# Mutating a nanobody against a TIGR00730 family Rossmann fold protein

The target, a TIGR00730 family Rossmann fold protein from Eubacterium sp.: MAFACVFCSASKSIDKGYIYEAEKVGEILSEYGYDLVYGGDKVGLMGAISQSMKKNNSKIVGVCVKDMYYEEKYNENCDEIVICDGLSERKQCMKKMADLFLVLPGGIGTLDELIEVISEKKLGYMKQTIIIYDSKGIYDEFFFGIENLIKEKFIKSDIRTLWYRVSDLKSLINMLDREKMKQV

The starting nanobody, numbered sequentially along its chain: QVQLQESGGGLVQAGGSLRLSCAASGGILSRNSMGWFRQAPGKEREFVAASGSIVNTNYYADSVRGRFTISRDNAKNTVYLEMNSLKPEDTAVYYCAADKILYGGSGGPERIKFWGQGTQVTVSS

Here is the predicted structure of the unmutated complex.
């Protein structure tokens, strides 16, 4: 049993194209035998991927902060739910379960999670593959900022080896095929 | 009908050890997070420990961390709480609980679906 840890938006007002892609990513992850660990919300991309994977017989684990529990914003259709005191503990729980990180479009919370796993991988605290699915280039300017830090020598250029950006479902499938072969 | 039954309580001297057991029926162990809560006289029921069915992490209240160990035996449909280095302030009725919600922090028990009847633990000084 392997867990994909997914970081993504819970925003309700995002374009339907992002929703459709999250659903397709979920189908593919389930086909490759992944279960889900994620932020536990029932709306936005979080809602889309969790519902898609649940429909395809994956186990769904939600990791929520207390506010979500008391406000009843967590996804009740999760197979198991972990309640954490704050964001730091929530990220630690999610990372501890992960065999793979998959990053979908999202806002500041998603970037916070992405930067944390990159930083830990840079320091050798973890080895999991980090895949960033970004068909519309929403993270292009973020990664351009990383290139400026490399240019100014605040970051060594080998940091580029720590993640894989993919822009379509075929490229995602190729990455998952490579991941599956490492386990054989 | 789902049922949880605790056992193993009793009287013990401070510094001593006890093992609590919780027998579960109806496949509850494999489909739920399992936990232990306790209630001292005149106090609210408080979290002690939890073990997930899917989540491969055990959680403990700060007051028992390092002294208590939760474990599961799926073949026997039983959850255990190993209690070591017991203190008088550990005196309480201990309850087994089951729900899909696994408490990792100081959250309360308000929505927990299944409870046992409790077993008394008394630690004398």
């Amino acid at each position: 049993m392997a867990f994909a840890c997914v970081f993504c938006s819970a925003s309700k007002s995002i374009d339907k194209g992002y929703i459709y892609e999250a659903e397709k990513v979920g189908e593919i992850l389930s086909e490759y035998g992944y279960d889900l660990v994620y932020g536990g919300d029932k709306v936005g991309l979080m809602g889309a991927i969790s519902q898609s994977m649940k429909k395809n017989n994956s186990k769904i684990v939600g990791v929520c902060v207390k506010d979500m529990y008391y406000e009843e914003k967590y996804n009740e259709n999760c197979d198991e739910i972990v309640i954490c005191d704050g964001l730091s503990e929530r990220k630690q729980c999610m990372k501890k379960m992960a065999d793979l990180f998959l990053v979908l479009p999202g806002g500041i919370g998603t970037l916070d999670e992405l930067i944390e796993v990159i930083s830990e991988k840079k320091l050798g605290y973890m080895k999991q593959t980090i895949i960033i699915y970004d068909s519309k280039g929403i993270y292009d300017e973020f990664f351009f900022g990383i290139e400026n830090l490399i240019k100014e020598k605040f970051i060594k250029s080998d940091i580029r080896t720590l993640w894989y950006r993919v822009s379509d479902l075929k490229s995602l499938i190729n990455m998952l095929d490579r991941e599956k072969m490492k386990q054989v | 009908q789902v049922q949880l039954q605790e056992s193993g309580g009793g009287l013990v001297q401070a510094g001593g050890s006890l093992r609590l057991s919780c027998a579960a029926s109806g496949g509850i162990l494999s489909r739920n997070s399992m936990g232990w809560f306790r209630q001292a006289p005149g106090k609210e029921r408080e979290f002690v420990a939890a073990s997930g069915s899917i989540v491969n992490t055990n959680y403990y209240a700060d007051s028992v961390r390092g002294r208590f160990t939760i474990s599961r035996d799926n073949a026997k449909n039983t959850v255990y709480l190993e209690m070591n280095s017991l203190k008088p302030e550990d005196t309480a009725v201990y309850y087994c609980a089951a729900d899909k919600i696994l408490y990792g922090g100081s959250g309360g028990p308000e929505r927990i679906k299944f409870w046992g009847q409790g077993t008394q633990v008394t630690v004398s000084s």

None of these binders was made or tested; all structures and binding effects are predictions.

## Round 1: I101H+G104S+S106D

The CDR3 mutations I101H+G104S+S106D were predicted to be neutral, and the starting design remained the parent sequence. Histidine lay against the target's Y69, I81 and I83, just as isoleucine had. S104 added a hydrogen bond to the backbone of target I83, while D106 lost serine's bond to target D85 and reached target K66 through its backbone. Gains and losses may have cancelled.

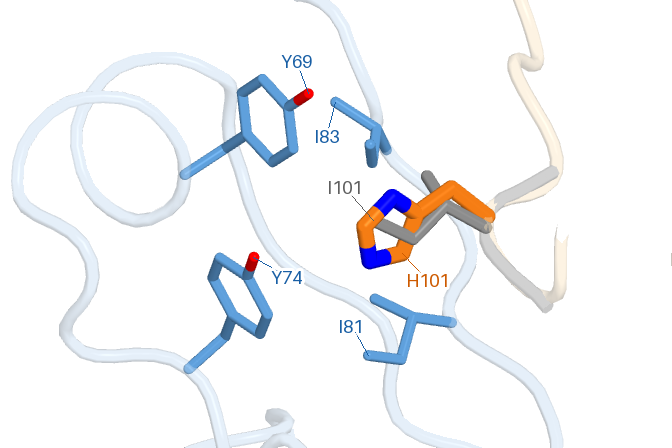
I101H beside target Y69, Y74, I81 and I83, with the old side chain gray, the new one orange and the target's residues blue. Dashes in these pictures mark polar contacts in a single prediction; the discussion ignores those that don't recur across predictions.

## Round 2: S33N+S53G+I101Y

S33N+S53G+I101Y was predicted to impair binding severely and was dropped. S33 in CDR1 and the backbone of S53 in CDR2 had both hydrogen-bonded to the target's E80. The variant could not be placed reliably, so a disturbed E80 site and crowding by the tyrosine are only possible causes.

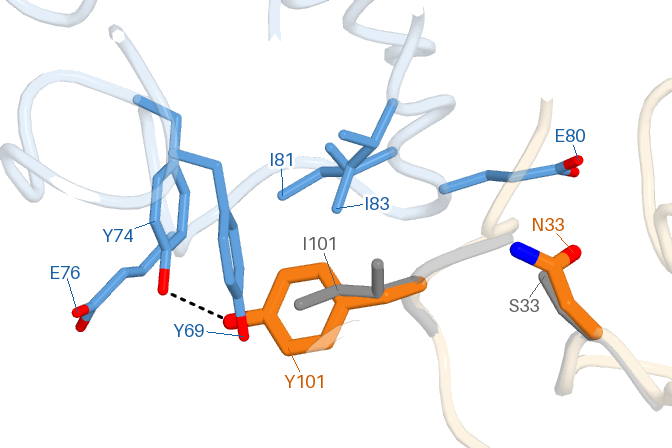
I101Y and S33N with target Y69, Y74, E76, E80, I81 and I83.

## Round 3: K100N+G108T

K100N+G108T, both in CDR3, was predicted to improve binding and became the parent sequence. Asparagine gave up lysine's hydrogen bond to the backbone of target E76, but kept the bond to the C78 backbone and the main-chain pairing with I81. T108 rested against target Y69, where glycine had made no lasting contact, and the binder's S53 gained a side-chain bond to E80. Either mutation could have supplied the benefit.

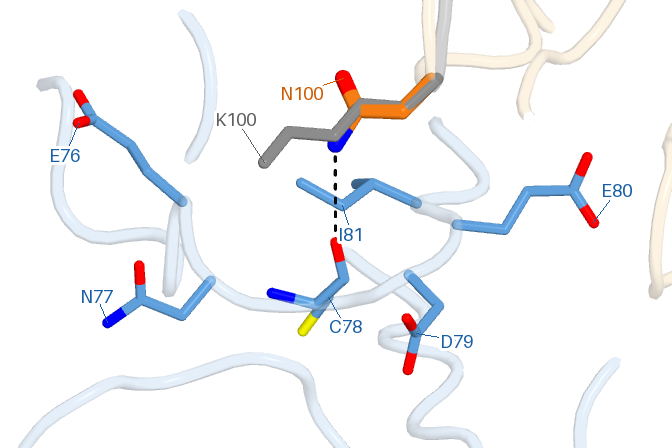
K100N beside target residues E76 through I81.

## Round 4: G52R+I54L+I101L

For G52R+I54L+I101L, the predicted effect was strongly deleterious, and the parent sequence stayed. In CDR2, G52 had only grazed the target's E80, while I54 nestled among F3, K59, V61, D79 and E80. Arginine may have lacked room, or either leucine may have fitted poorly; no trustworthy binding arrangement emerged to settle it.

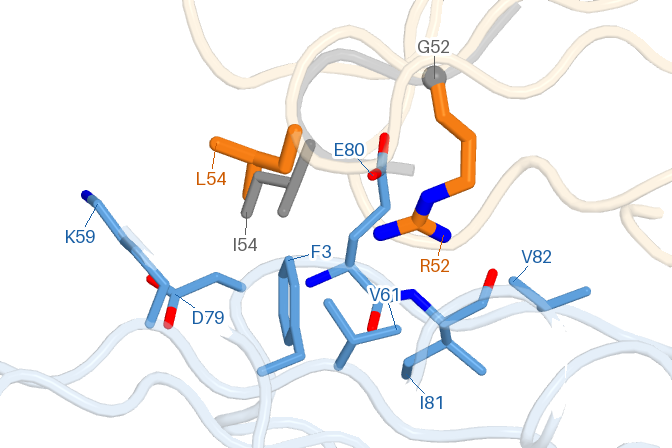
I54L and G52R, laid onto the earlier design's pose, with target F3, K59, V61 and D79 through V82.

## Round 5: N100D

N100D alone was predicted to diminish binding sharply and was rejected, its placement on the target uncertain. Asparagine's amide can donate a hydrogen bond to the backbone carbonyl of target C78, as lysine's amine can. Aspartate cannot, and it probably also suffered from bringing negative charge near the target's E76, D79 and E80.

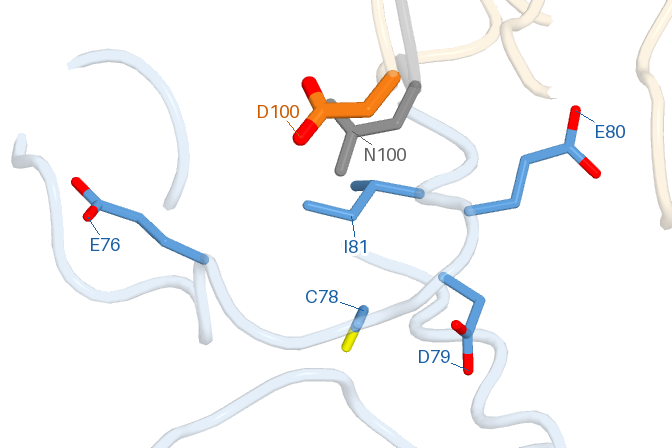
N100D with target E76, C78, D79, E80 and I81.

## Round 6: S33A+N100K+T108D

S33A+N100K+T108D was predicted to be deleterious and was not kept. Without a hydroxyl, A33 lost the hydrogen bond to the target's E80. Lysine recovered its bond to the backbone of target E76, and D108 still lay against Y69. The missing E80 bond is a plausible cost, though the other mutations may have contributed.

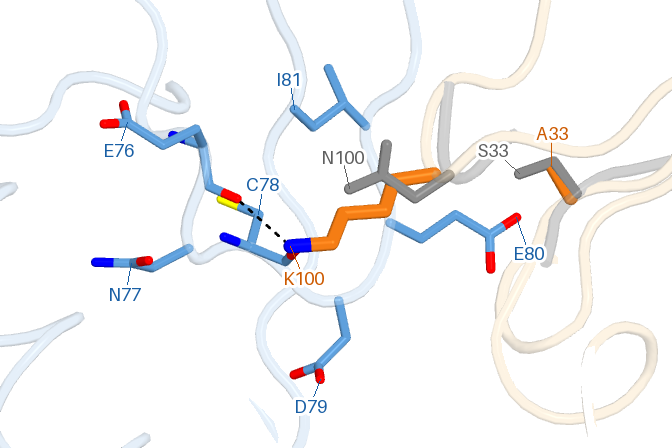
N100K and S33A beside target residues E76 through I81.

## Round 7: G104V

With G104V, binding was predicted to improve, and this became the parent sequence. Valine preserved glycine's main-chain pairing with the target's I83 and added nonpolar contact with C84. The binder's G105 now also paired with I83, and Y103 hydrogen-bonded to target Y70. Valine favors an extended backbone, so it probably steadied CDR3 along the target's strand.

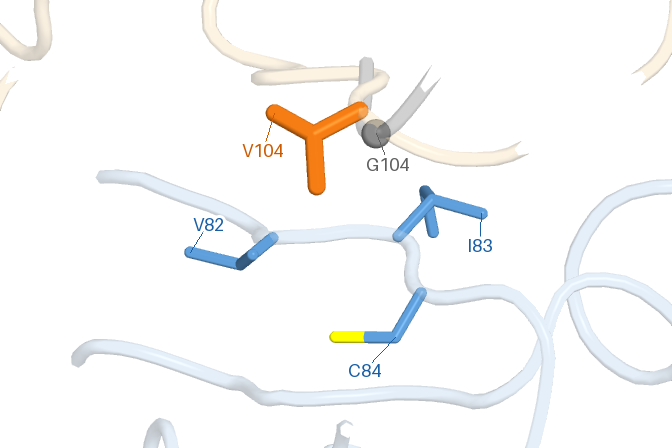
G104V with target V82, I83 and C84.

## Round 8: S53K+R111E

S53K+R111E was predicted to impair binding, leaving the parent sequence in place. K53 lost serine's side-chain bond to the target's E80 but kept the backbone bond and reached the D79 backbone. R111, in CDR3, had lain against target Y69 and E72; glutamate retained only a hydrogen bond to Y69 and may have been repelled by E72. The binder's N100 and I101 also lost contacts.

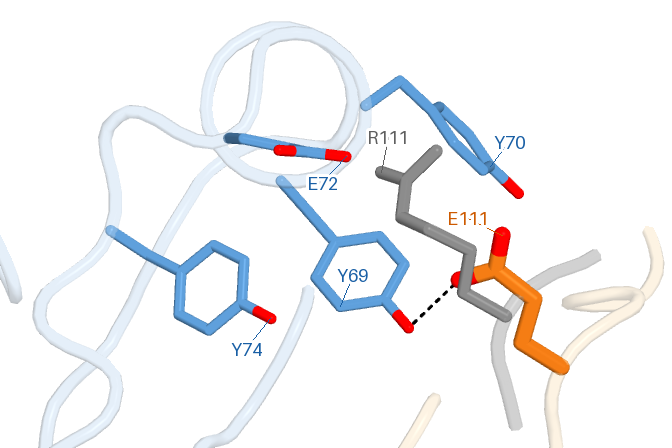
R111E with target Y69, Y70, E72 and Y74.

## Round 9: Y59S+S106G+R111G

A large predicted loss of binding followed Y59S+S106G+R111G, which was discarded. Shrinking Y59 in CDR2 removed its contact with the target's C93. G106 forfeited the hydrogen bonds to target K66 and D85, and G111 lost E72 and merely brushed Y69. Each mutation stripped away a working side chain, so the losses may have added up.

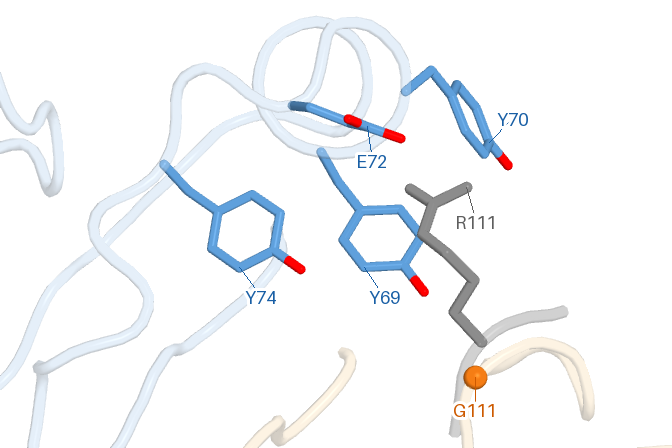
R111G with target Y69, Y70, E72 and Y74.

## Round 10: N100K+S106P

N100K+S106P was predicted to be strongly deleterious and was set aside. Lysine again reached the backbones of target E76 and C78. Proline, having neither a hydroxyl nor a backbone NH, only leaned against target D85 where serine had hydrogen-bonded to K66 and D85. Its ring may also have bent the loop, since the binder's G105 stopped pairing with I83.

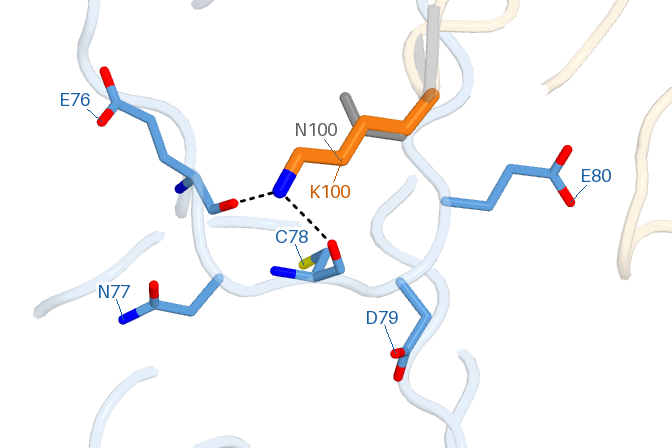
N100K beside target residues E76 through E80.

## Round 11: L102F+T108D

The CDR3 pair L102F+T108D was predicted to diminish binding greatly and was not adopted. Like leucine, F102 paired with the backbone of target I81 and I83 and covered V82. D108 lost threonine's backbone bond to target Y70, while the binder's N100 and G105 lost their bonds to C78 and I83. The bulkier ring or the new charge may have shifted the loop.

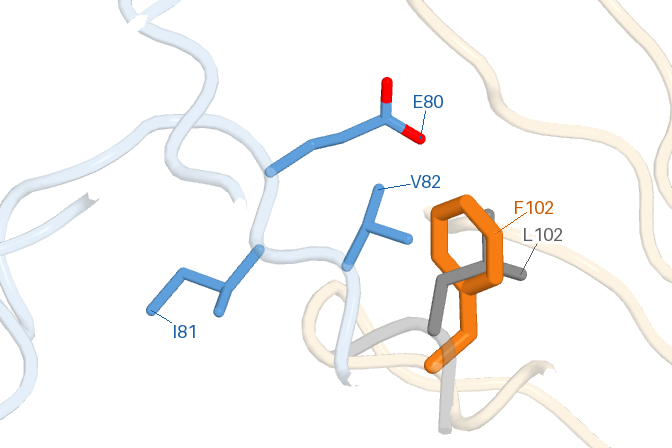
L102F with target E80, I81 and V82.

## Round 12: S53L+I54P+G105D

S53L+I54P+G105D was predicted to impair binding heavily, yielded no credible complex and was dropped. The backbones of S53 and I54 had hydrogen-bonded to the target's E80, and that of G105 to I83. Proline cannot donate such a bond, making I54P a reasonable suspect, but it was not tried alone.

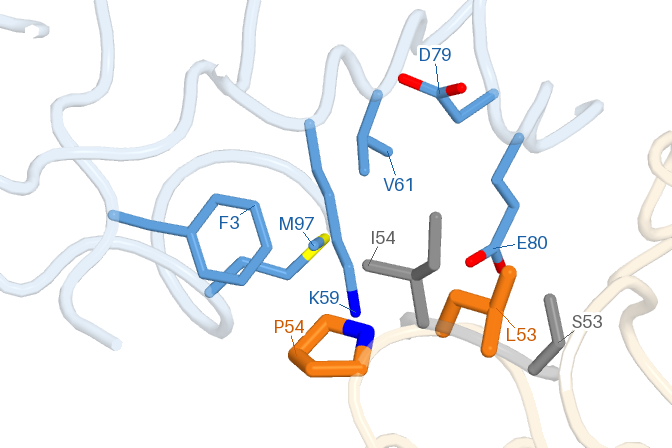
I54P and S53L with target F3, K59, V61, D79, E80 and M97.

## Round 13: G107Y+T108K

With G107Y+T108K in CDR3, the prediction was strongly deleterious, and the parent sequence held. Tyrosine settled against the target's Y69 where glycine had skimmed Y70, and the backbone bond from position 108 moved from Y70 to Y69. The binder's Y103, G105 and S106 lost hydrogen bonds to Y70, I83 and D85, respectively, suggesting that the larger residues displaced the loop.

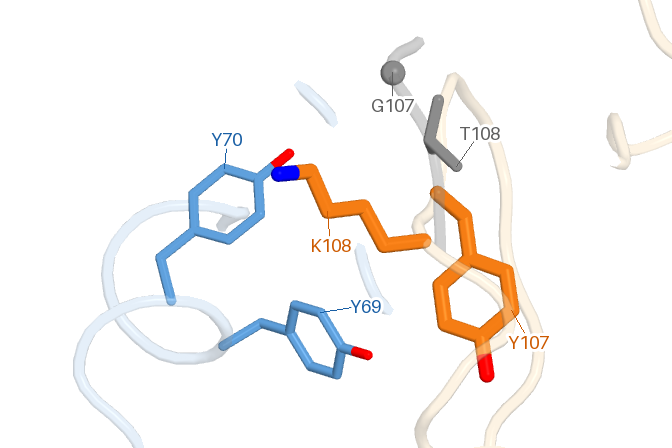
T108K and G107Y with target Y69 and Y70.

## Round 14: S53K+I101H+G105S

S53K+I101H+G105S was predicted to boost binding and was carried forward as the parent sequence. K53 held the target's E80 through its backbone alone. H101 hydrogen-bonded to target Y69 and exchanged contact with Y74 for I83. S105 traded glycine's pairing with I83 for a hydrogen bond to target E89, and the binder's V104 now met E89 and C93, although Y103 released Y69 and Y70. Reaching the E89 helix may have helped, but no mutation was isolated.

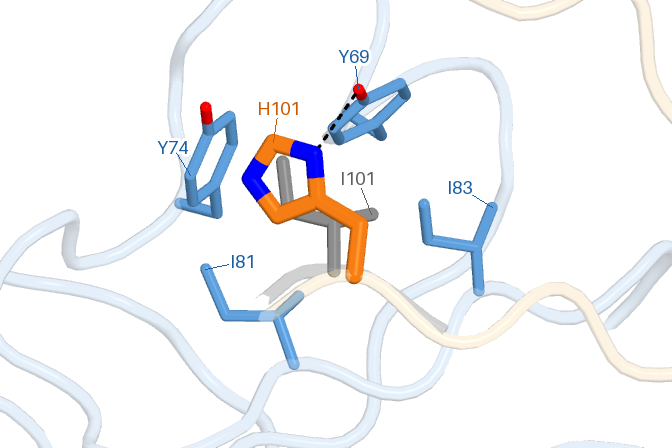
I101H with target Y69, Y74, I81 and I83.

## Round 15: L102A

L102A was predicted to be highly deleterious and was rejected; the variant found no convincing position on the target. Leucine had covered target V82 while its main chain paired with I81 and I83. Alanine can make the same backbone bonds, so the loss suggests that the pairing needed nonpolar bulk to support it.

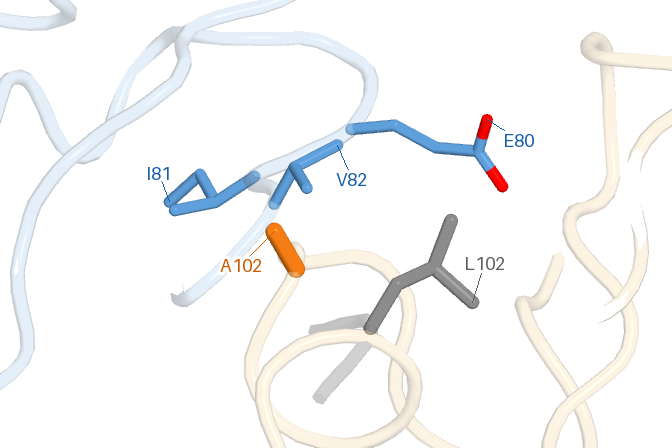
L102A, laid onto the earlier design's pose, with target E80, I81 and V82.

## Round 16: V55L

V55L, in CDR2, was predicted to diminish binding drastically and was not retained. Valine had fitted against the target's V61 and M97, its backbone bonded to E80. Leucine made no persistent contact, and the neighboring I54 lost V61. The site probably had room for valine but not for a longer side chain.

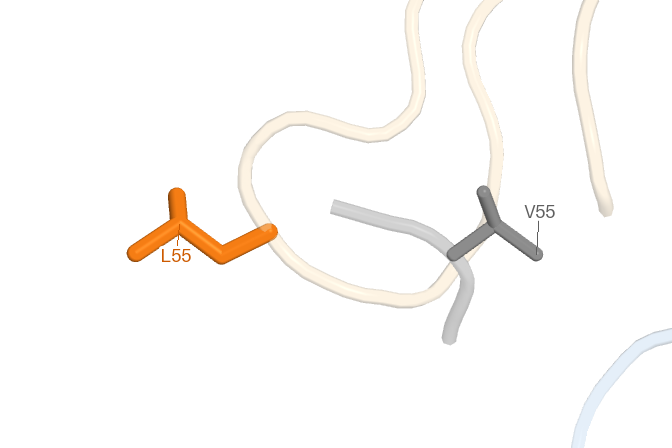
V55L, with the old binder laid onto the new pose and no target residue close enough to be drawn.

## Round 17: Y103R

Y103R, in CDR3, was predicted to impair binding greatly, so the parent sequence stood. Arginine kept tyrosine's contact with the target's I83 and added a hydrogen bond to Y69. However, the binder's N100 lost its bonds to C78 and I81, and I54 lost F3. The ring may have helped position the loop, though the local contacts do not explain the loss.

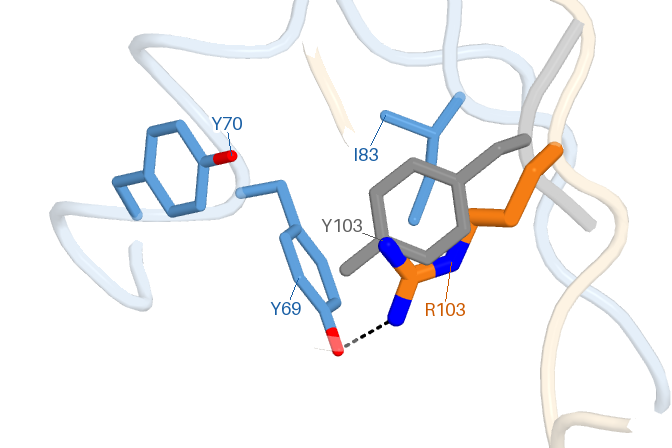
Y103R with target Y69, Y70 and I83.

## The final design and the target's preferences

The best design came from round 14 and carried S53K+K100N+I101H+G104V+G105S+G108T. Its interface was modelled with confidence, and it was predicted to bind far better than the start.

Its sequence: QVQLQESGGGLVQAGGSLRLSCAASGGILSRNSMGWFRQAPGKEREFVAASGKIVNTNYYADSVRGRFTISRDNAKNTVYLEMNSLKPEDTAVYYCAADNHLYVSSGTPERIKFWGQGTQVTVSS

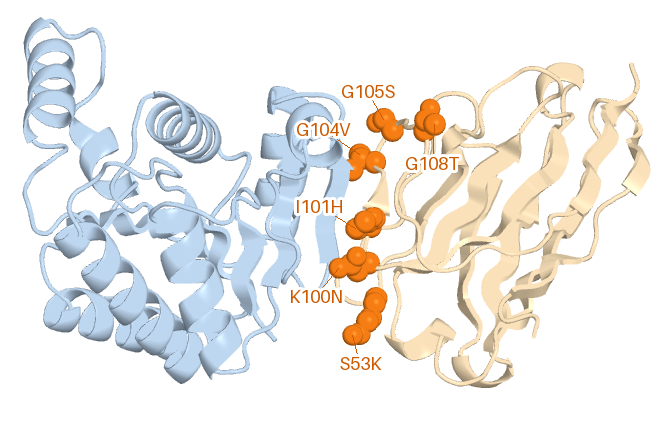
The whole final complex, with the target pale blue, the binder pale orange and side chains that differ from the start as orange spheres.

The predictions favor a CDR3 whose backbone, at positions 100, 102 and 104, pairs with the target's strand at I81 and I83. They favor a hydrogen-bond donor such as asparagine at 100, leucine at 102 over target V82, tyrosine at 103 against I83, and valine at 104. Histidine or isoleucine served at 101, beside target Y69.

Further along CDR3, the favored design used serines at 105 and 106 for the target's E89, K66 and D85, threonine at 108 near Y70, and arginine at 111 for a salt bridge with E72. These preferences are less certain, since those positions changed only in combinations.

The other anchor was the target's E80, held by the binder's S33 hydroxyl and the backbone of residues 53 to 55. Here the predictions favor keeping the branched, nonpolar I54 and V55 against the patch formed by target F3, V61 and M97.

The clearest things to avoid are aspartate at 100, alanine at 102, arginine at 103 and leucine at 55, each predicted to be strongly deleterious alone. More tentatively, the predictions disfavor proline at 54 or 106, aspartate at 108, and bulky residues at 107 and 108 together.